# Minibinder design against a PIN domain-containing protein from Bacteroidota

Target sequence: MLYQVIIVVDTNIIFSGVLNPNGRISDLLLNSFQSFDFYAPTFILEELKKHRGKLLQISKLEEHELDFIQGVIIKKVKLIDIENISSKIWEKSLNLVHDVDEFDAPFIALSLQLKSPLWTGDKKLIRGLNKKGFNLVLDTKTISKMR

Starting binder: SKYEKMIKRLQAKMERLKAEHEAFKAEELAKAENGEDPDAVQEALAFAQRDYNFRQKLLRLMIRKLRELLQ

Predicted structure:
Amino acid sequence: MLYQVIIVVDTNIIFSGVLNPNGRISDLLLNSFQSFDFYAPTFILEELKKHRGKLLQISKLEEHELDFIQGVIIKKVKLIDIENISSKIWEKSLNLVHDVDEFDAPFIALSLQLKSPLWTGDKKLIRGLNKKGFNLVLDTKTISKMR
Amino acid sequence: SKYEKMIKRLQAKMERLKAEHEAFKAEELAKAENGEDPDAVQEALAFAQRDYNFRQKLLRLMIRKLRELLQ
């Protein structure tokens, strides 16, 4: 491999990897070092903390088991401080998502900064962004085919 | 300007989140008054406060970025 594709991952991709360790998303996150270089905003750590109770409940894992799996997955992802992203990129991101969810804006802003796709399972977000001419947003099927 | 409209929308979201957070805190404190596990109530309040502070900080960042474009 001479070249990795940069992929920005959203919170729900990380959740799916943790909840389904033997699933396609977990395999892509853990075993794609020759194809992909994964990035996310640093605040994804706060999202993991917020949803800890739900993740424990659904996974039926003990706390130390959840921490181990999250740690393994997070080690595959480079975390970026989004505060340094320019005002013009933030404005562009907010214009794209203001009628959906402003909390998607950090992920779109990082995708724009890195000129790289956002990986999301949210098909409504993908379709909505595609209608606005923003095509740097890919589902798991497409990511799997790109490996 | 369109930046001012975007800022007003973000400010309105901040106010909604504040009201929701205050309501959640009142509900949790009522559970403690009704004899529910005080450690569980305190954990829920601490977790909610951290999440609220983070979401407010993120919205303030977005507003600041838009205000920089007005200048």

All structures and outcomes here are computed predictions, and none comes from an experiment.

## 1. Lys13Tyr and Leu69Lys

Lys13Tyr with Leu69Lys leaves the binder's predicted hold on the target far looser than that of the parent sequence, here the starting binder. On binder helix 1, Tyr13 still meets target Phe103 but lacks the charge for the lysine's salt bridge to Glu102. Near the end of helix 2, Lys69 keeps the leucine's contact with target Ser87 and loses Glu91. Either loss could be responsible, and neither edit is kept.

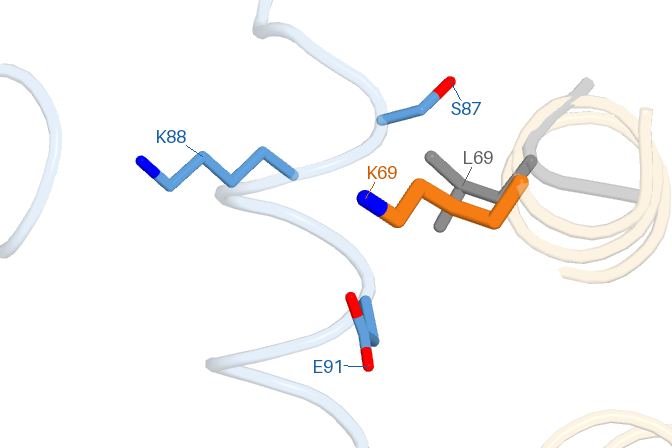
Leu69Lys beside target Ser87, Lys88 and Glu91, with the old side chain gray, the new one orange and target residues blue. Here and below, any dashes link polar atoms that lie close in one sampled model; the text counts only contacts that most of the models share.

## 2. Arg55Lys and Leu59Arg

Were the binder to take on Arg55Lys and Leu59Arg, the expected result would be about the same binding. Both helix 2 positions stay against target Phe103. Lys55 gives up the arginine's salt bridge to target Glu47 but escapes the like charge of target Lys50, while Arg59 adds a salt bridge to Glu102. Helix 1 loses contact with target Asn95 and Phe103. Gains and losses may cancel, and the parent sequence stands.

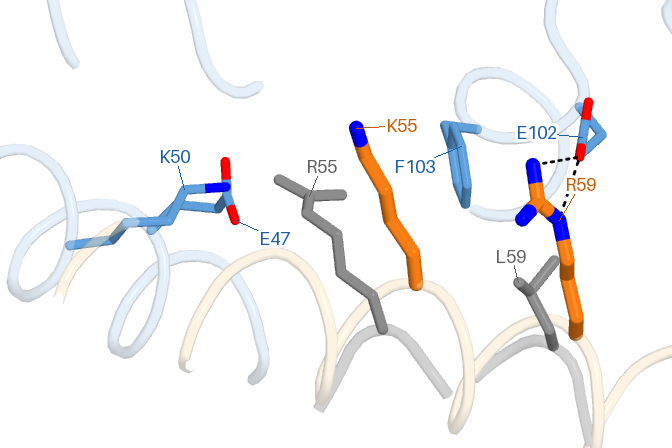
Arg55Lys and Leu59Arg with target Glu47, Lys50, Glu102 and Phe103.

## 3. Leu17Trp and Asp51Trp

Following Leu17Trp and Asp51Trp, the binder is predicted to bind much less tightly. Leu17 rests against target Phe103, which the bulkier tryptophan only grazes, and binder Lys13 loses nonpolar contact nearby. Trp51 spreads across target Glu46, Glu47 and Lys50, removing a like-charge clash with Glu47 but also the aspartate's salt bridge to Lys50. An indole ring may be a poor match for this charged surface. Both edits are dropped.

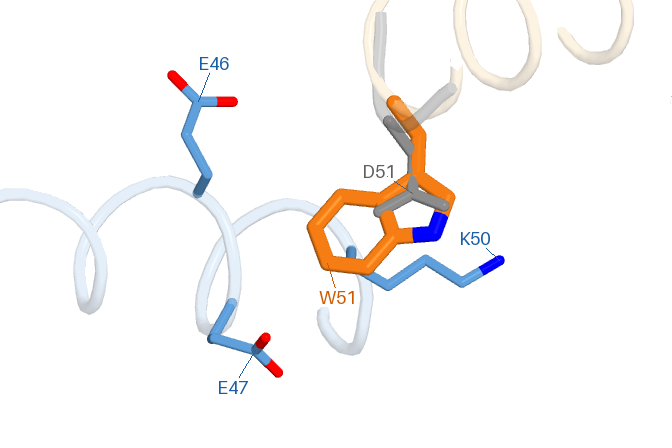
Asp51Trp with target Glu46, Glu47 and Lys50.

## 4. Phe47Tyr and Phe54Leu

In the variant with Phe47Tyr and Phe54Leu, modelled recognition of the target improves. On helix 2, Tyr47 keeps the phenylalanine's contact with target Lys50 and also reaches His51. Leu54 retains target Phe43 and Glu46 and adds Glu47. Binder Lys57 gains a salt bridge to Glu46, though binder Leu58 loses target Pro106. The smaller leucine may let this stretch settle closer, but the two edits cannot be judged apart. This candidate becomes the parent sequence.

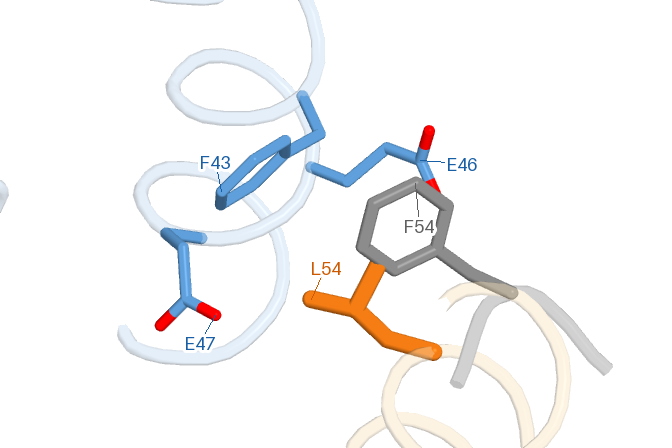
Phe54Leu with target Phe43, Glu46 and Glu47.

## 5. Leu10Ser and Glu68Leu

According to the prediction, Leu10Ser with Glu68Leu makes the binder far worse at holding the target. Leu10 lies against target Leu94 and Glu102, whereas the short, polar serine makes no lasting contact. Leu68 cannot form the glutamate's hydrogen bond to target Ser87 and merely brushes it. Each edit removes a suitable partner, so both plausibly contribute. Neither is carried forward.

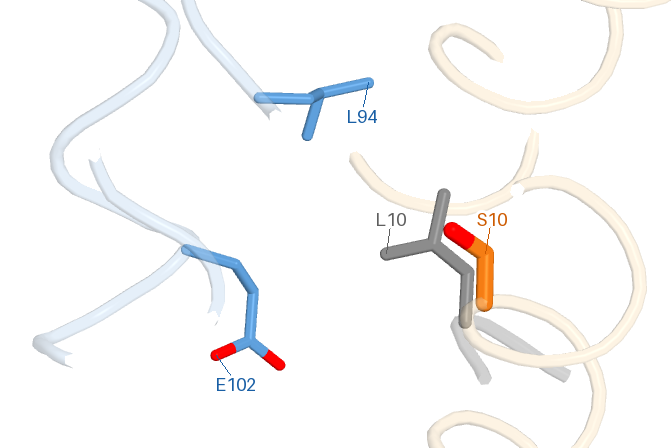
Leu10Ser with target Leu94 and Glu102.

## 6. Arg9His and Leu59Phe

As a variant of the parent sequence, Arg9His with Leu59Phe is a weaker binder in the model. Arg9 lies along His98 in a target loop, while the shorter histidine only skims His98 and Glu102. Phe59 meets target Glu102 in place of Phe103, and binder Leu17 and Leu58 lose target Phe103 and Phe43, respectively. New contacts, including a salt bridge from binder Arg55 to target Asp101, apparently do not compensate. The parent sequence is retained.

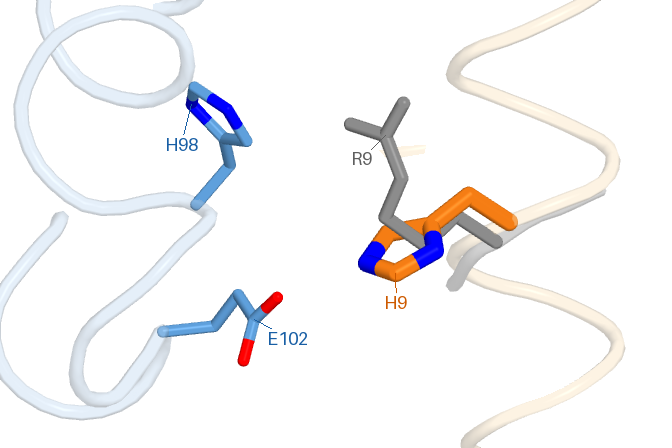
Arg9His with target His98 and Glu102.

## 7. Arg50Trp and Glu68Gln

Arg50Trp with Glu68Gln loosens the binder's computed hold on the target. Trp50 touches target Lys50 as the arginine does, and Gln68 preserves the hydrogen bond to target Ser87. Each edit removes a charge, but the contacts do not explain the decline. Both edits are set aside.

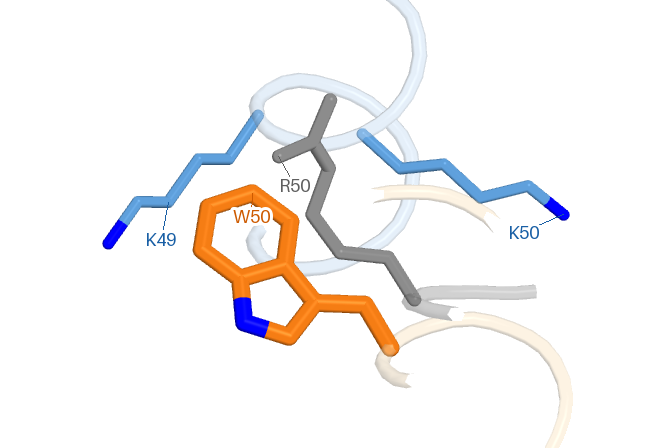
Arg50Trp with target Lys49 and Lys50.

## 8. Arg9Tyr and Arg50Glu

Were the binder to adopt Arg9Tyr and Arg50Glu, predicted binding would hardly change. Tyr9 keeps the arginine's contact with target His98 and adds a hydrogen bond to its backbone, and binder Met6 now reaches His98 too. Tyrosine may supply reach that histidine lacks. Glu50 still lies against target Lys50, but forms no salt bridge despite the opposite charge. The parent sequence stays.

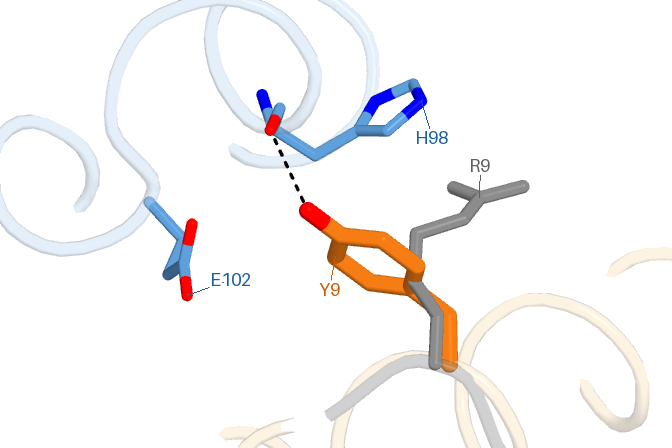
Arg9Tyr with target His98 and Glu102.

## 9. Leu61Phe and Arg67Lys

Following Leu61Phe and Arg67Lys, the binder is expected to bind about as tightly as the parent sequence. Phe61 meets the same target residues as the leucine, Ile82, Glu83 and Trp90, suggesting that this largely nonpolar site accepts either. Position 67 has no persistent target contact with either side chain. Target Pro106 passes from binder Met62 to Leu58. The edits are not adopted.

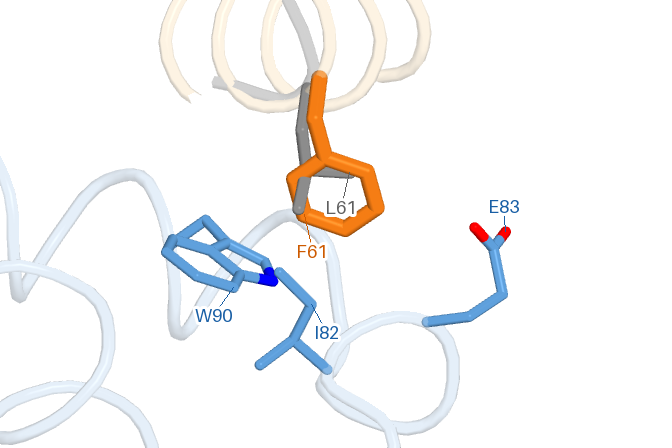
Leu61Phe with target Ile82, Glu83 and Trp90.

## 10. Lys57Leu and Leu61Trp

In the variant with Lys57Leu and Leu61Trp, predicted recognition is much poorer. Leu57 forfeits the lysine's salt bridge to target Glu46 and finds no steady partner. Trp61 keeps target Ile82, Glu83 and Trp90 and adds a hydrogen bond to Glu83. However, binder Lys65, a turn away, loses its bond to the Glu83 backbone and its side-chain contact with target Ser87. Crowding by the indole, the lost salt bridge or both could be at fault. Neither edit is kept.

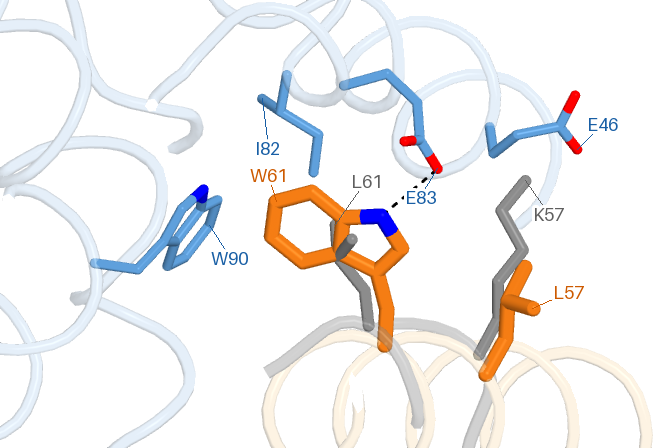
Leu61Trp and Lys57Leu with target Glu46, Ile82, Glu83 and Trp90.

## 11. Tyr47Ser and Leu58Tyr

The prediction is that Tyr47Ser with Leu58Tyr makes the binder worse at holding the target. Ser47 loses target His51 and scarcely reaches Lys50, both of which the tyrosine covers. Leu58 spans target Phe43 and Phe103, while Tyr58 keeps Phe43 but trades Phe103 for Ile82. Binder Leu54 and Leu61 also lose contacts and the Lys57 salt bridge breaks, which suggests a poorer fit along helix 2. The parent sequence is unchanged.

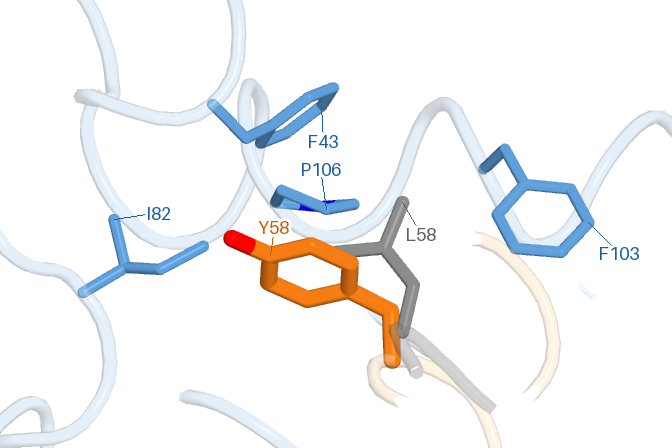
Leu58Tyr with target Phe43, Ile82, Phe103 and Pro106.

## 12. Leu58Ala and Lys65Arg

Relative to the parent sequence, Leu58Ala with Lys65Arg is modelled as a far weaker binder. Ala58 still touches target Phe103 but no longer reaches Phe43. Lys65 donates hydrogen bonds to the backbone of target Glu83 and Ile85, and arginine loses the Ile85 bond while remaining against Ser87 and Trp90. An underfilled hydrophobic patch and a poorer fit for the broad guanidinium group are both plausible causes. Both edits are discarded.

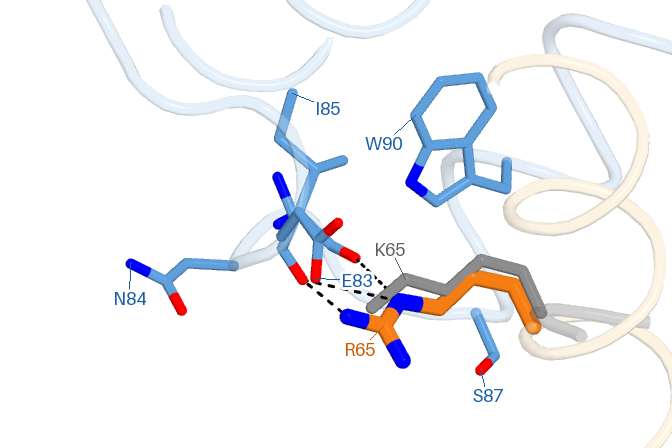
Lys65Arg with target Glu83, Asn84, Ile85, Ser87 and Trp90.

## 13. Leu54Tyr and Leu61Val

Leu54Tyr with Leu61Val leaves the predicted grip on the target looser. Tyr54 touches target Phe43 and Glu46 but misses Glu47, much like the original phenylalanine, and binder Tyr47 loses target Lys50. Val61 keeps target Ile82 and Glu83 but falls short of Trp90, which leucine reaches. Position 54 may now be too bulky, position 61 too small, or both. The parent sequence remains.

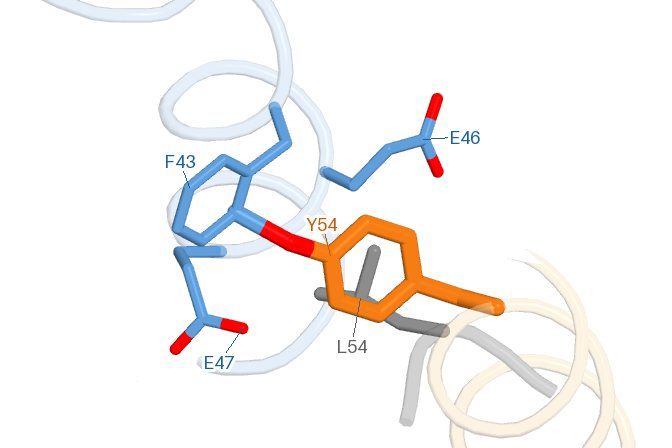
Leu54Tyr with target Phe43, Glu46 and Glu47.

## 14. Tyr3Asn and Arg55Lys

Were the binder to take on Tyr3Asn and Arg55Lys, the computed result would be an improvement in binding. Near the start of helix 1, Asn3 keeps the tyrosine's contact with target Glu91 and adds a hydrogen bond to it. Lys55 stays against target Phe103 without the arginine's close approach to the positive target Lys50. Binder Met6 and Arg50 also gain target His98 and Lys49, respectively. The new bond and reduced repulsion could both help, although Arg55Lys brings no net gain alongside Leu59Arg in candidate 2. This candidate is the new parent sequence.

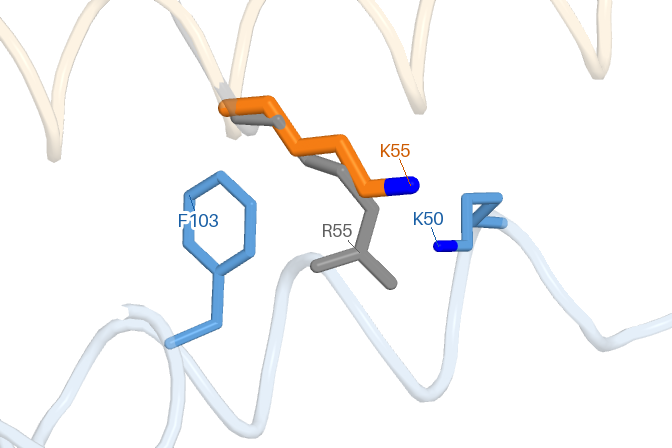
Arg55Lys with target Lys50 and Phe103.

## 15. Leu59Phe and Lys65Tyr

Following Leu59Phe and Lys65Tyr, the binder is predicted to bind far less tightly. Phe59 keeps the leucine's contact with target Phe103. Tyr65 lies against target Glu83, Ser87 and Trp90 and still bonds to the Glu83 backbone but, like arginine, misses Ile85. Binder Arg64 also loses its salt bridge to Glu83. This points toward position 65, though Leu59Phe also appears in the weaker candidate 6. Neither edit is carried forward.

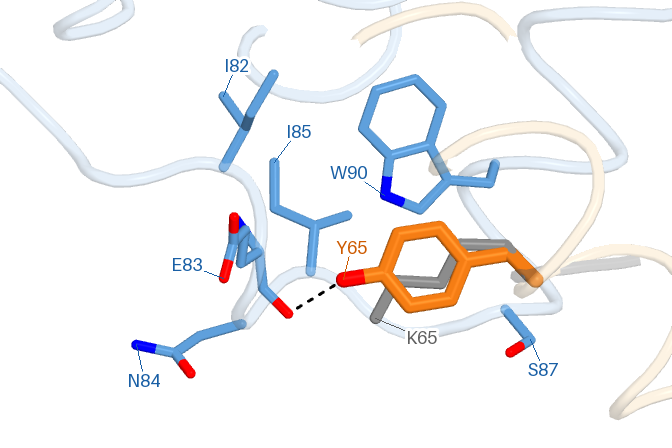
Lys65Tyr with target Ile82, Glu83, Asn84, Ile85, Ser87 and Trp90.

## 16. Arg50Asn and Leu58Phe

In the variant with Arg50Asn and Leu58Phe, modelled recognition is poorer than in the parent sequence. The shorter Asn50 retains target Lys50 but loses Lys49. Phe58 touches target Phe43 and Phe103 just as leucine does, while binder Met62 loses target Pro106. The ring may disturb its neighbor, but these small changes do not establish a cause. Both edits are dropped.

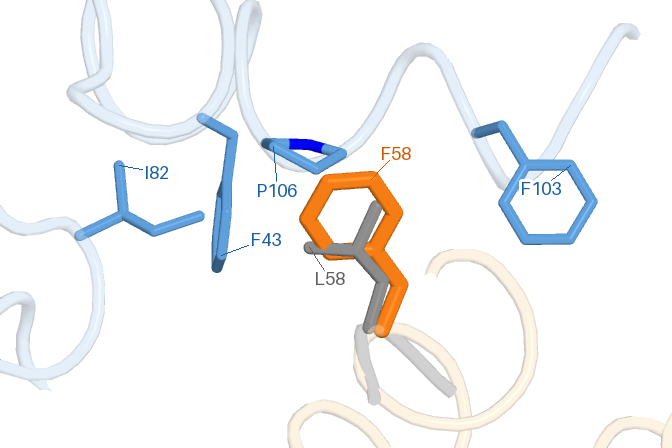
Leu58Phe with target Phe43, Ile82, Phe103 and Pro106.

## Final design

The best design is candidate 14, carrying Tyr3Asn, Phe47Tyr, Phe54Leu and Arg55Lys. It is predicted to bind better than the starting binder, and its interface is modelled with confidence.

Final sequence: SKNEKMIKRLQAKMERLKAEHEAFKAEELAKAENGEDPDAVQEALAYAQRDYNLKQKLLRLMIRKLRELLQ

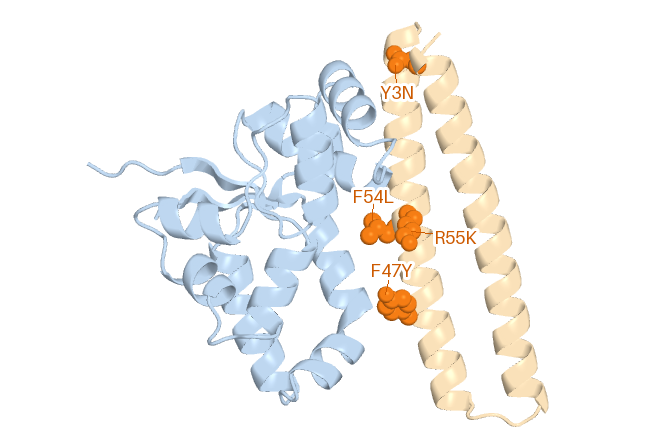
The whole final complex, with the target pale blue, the binder pale orange and side chains that differ from the start as orange spheres.

## What the predictions favor for this target

Every candidate pairs two edits, so preferences at single positions are inferences. The predictions favor medium-sized hydrophobic side chains along binder helix 2: Leu54 at target Phe43, Leu58 and Leu59 at Phe103, and Leu61 and Met62 at Trp90. Position 61 also tolerates phenylalanine, whereas alanine, phenylalanine and tyrosine at 58 all occur in candidates predicted to be weaker. Leu10 on helix 1 and Leu69 near the binder's end appear worth keeping.

Around this core, the models favor polar side chains with specific partners. Binder Lys65 bonds to the backbone of target Glu83 and Ile85, and both replacements accompany large predicted losses. Binder Lys13, Asp51, Lys57 and Arg64 form salt bridges with target Glu102, Lys50, Glu46 and Glu83, respectively. Binder Asn3 and Glu68 hydrogen-bond to target Glu91 and Ser87. Target His98 appears to suit arginine or tyrosine at binder position 9, target His51 a tyrosine at 47, and target Phe103 a lysine at 55.

The predictions argue against trading salt bridges for bulk, introducing tryptophan at the positions tried, and shortening side chains until they no longer reach the target.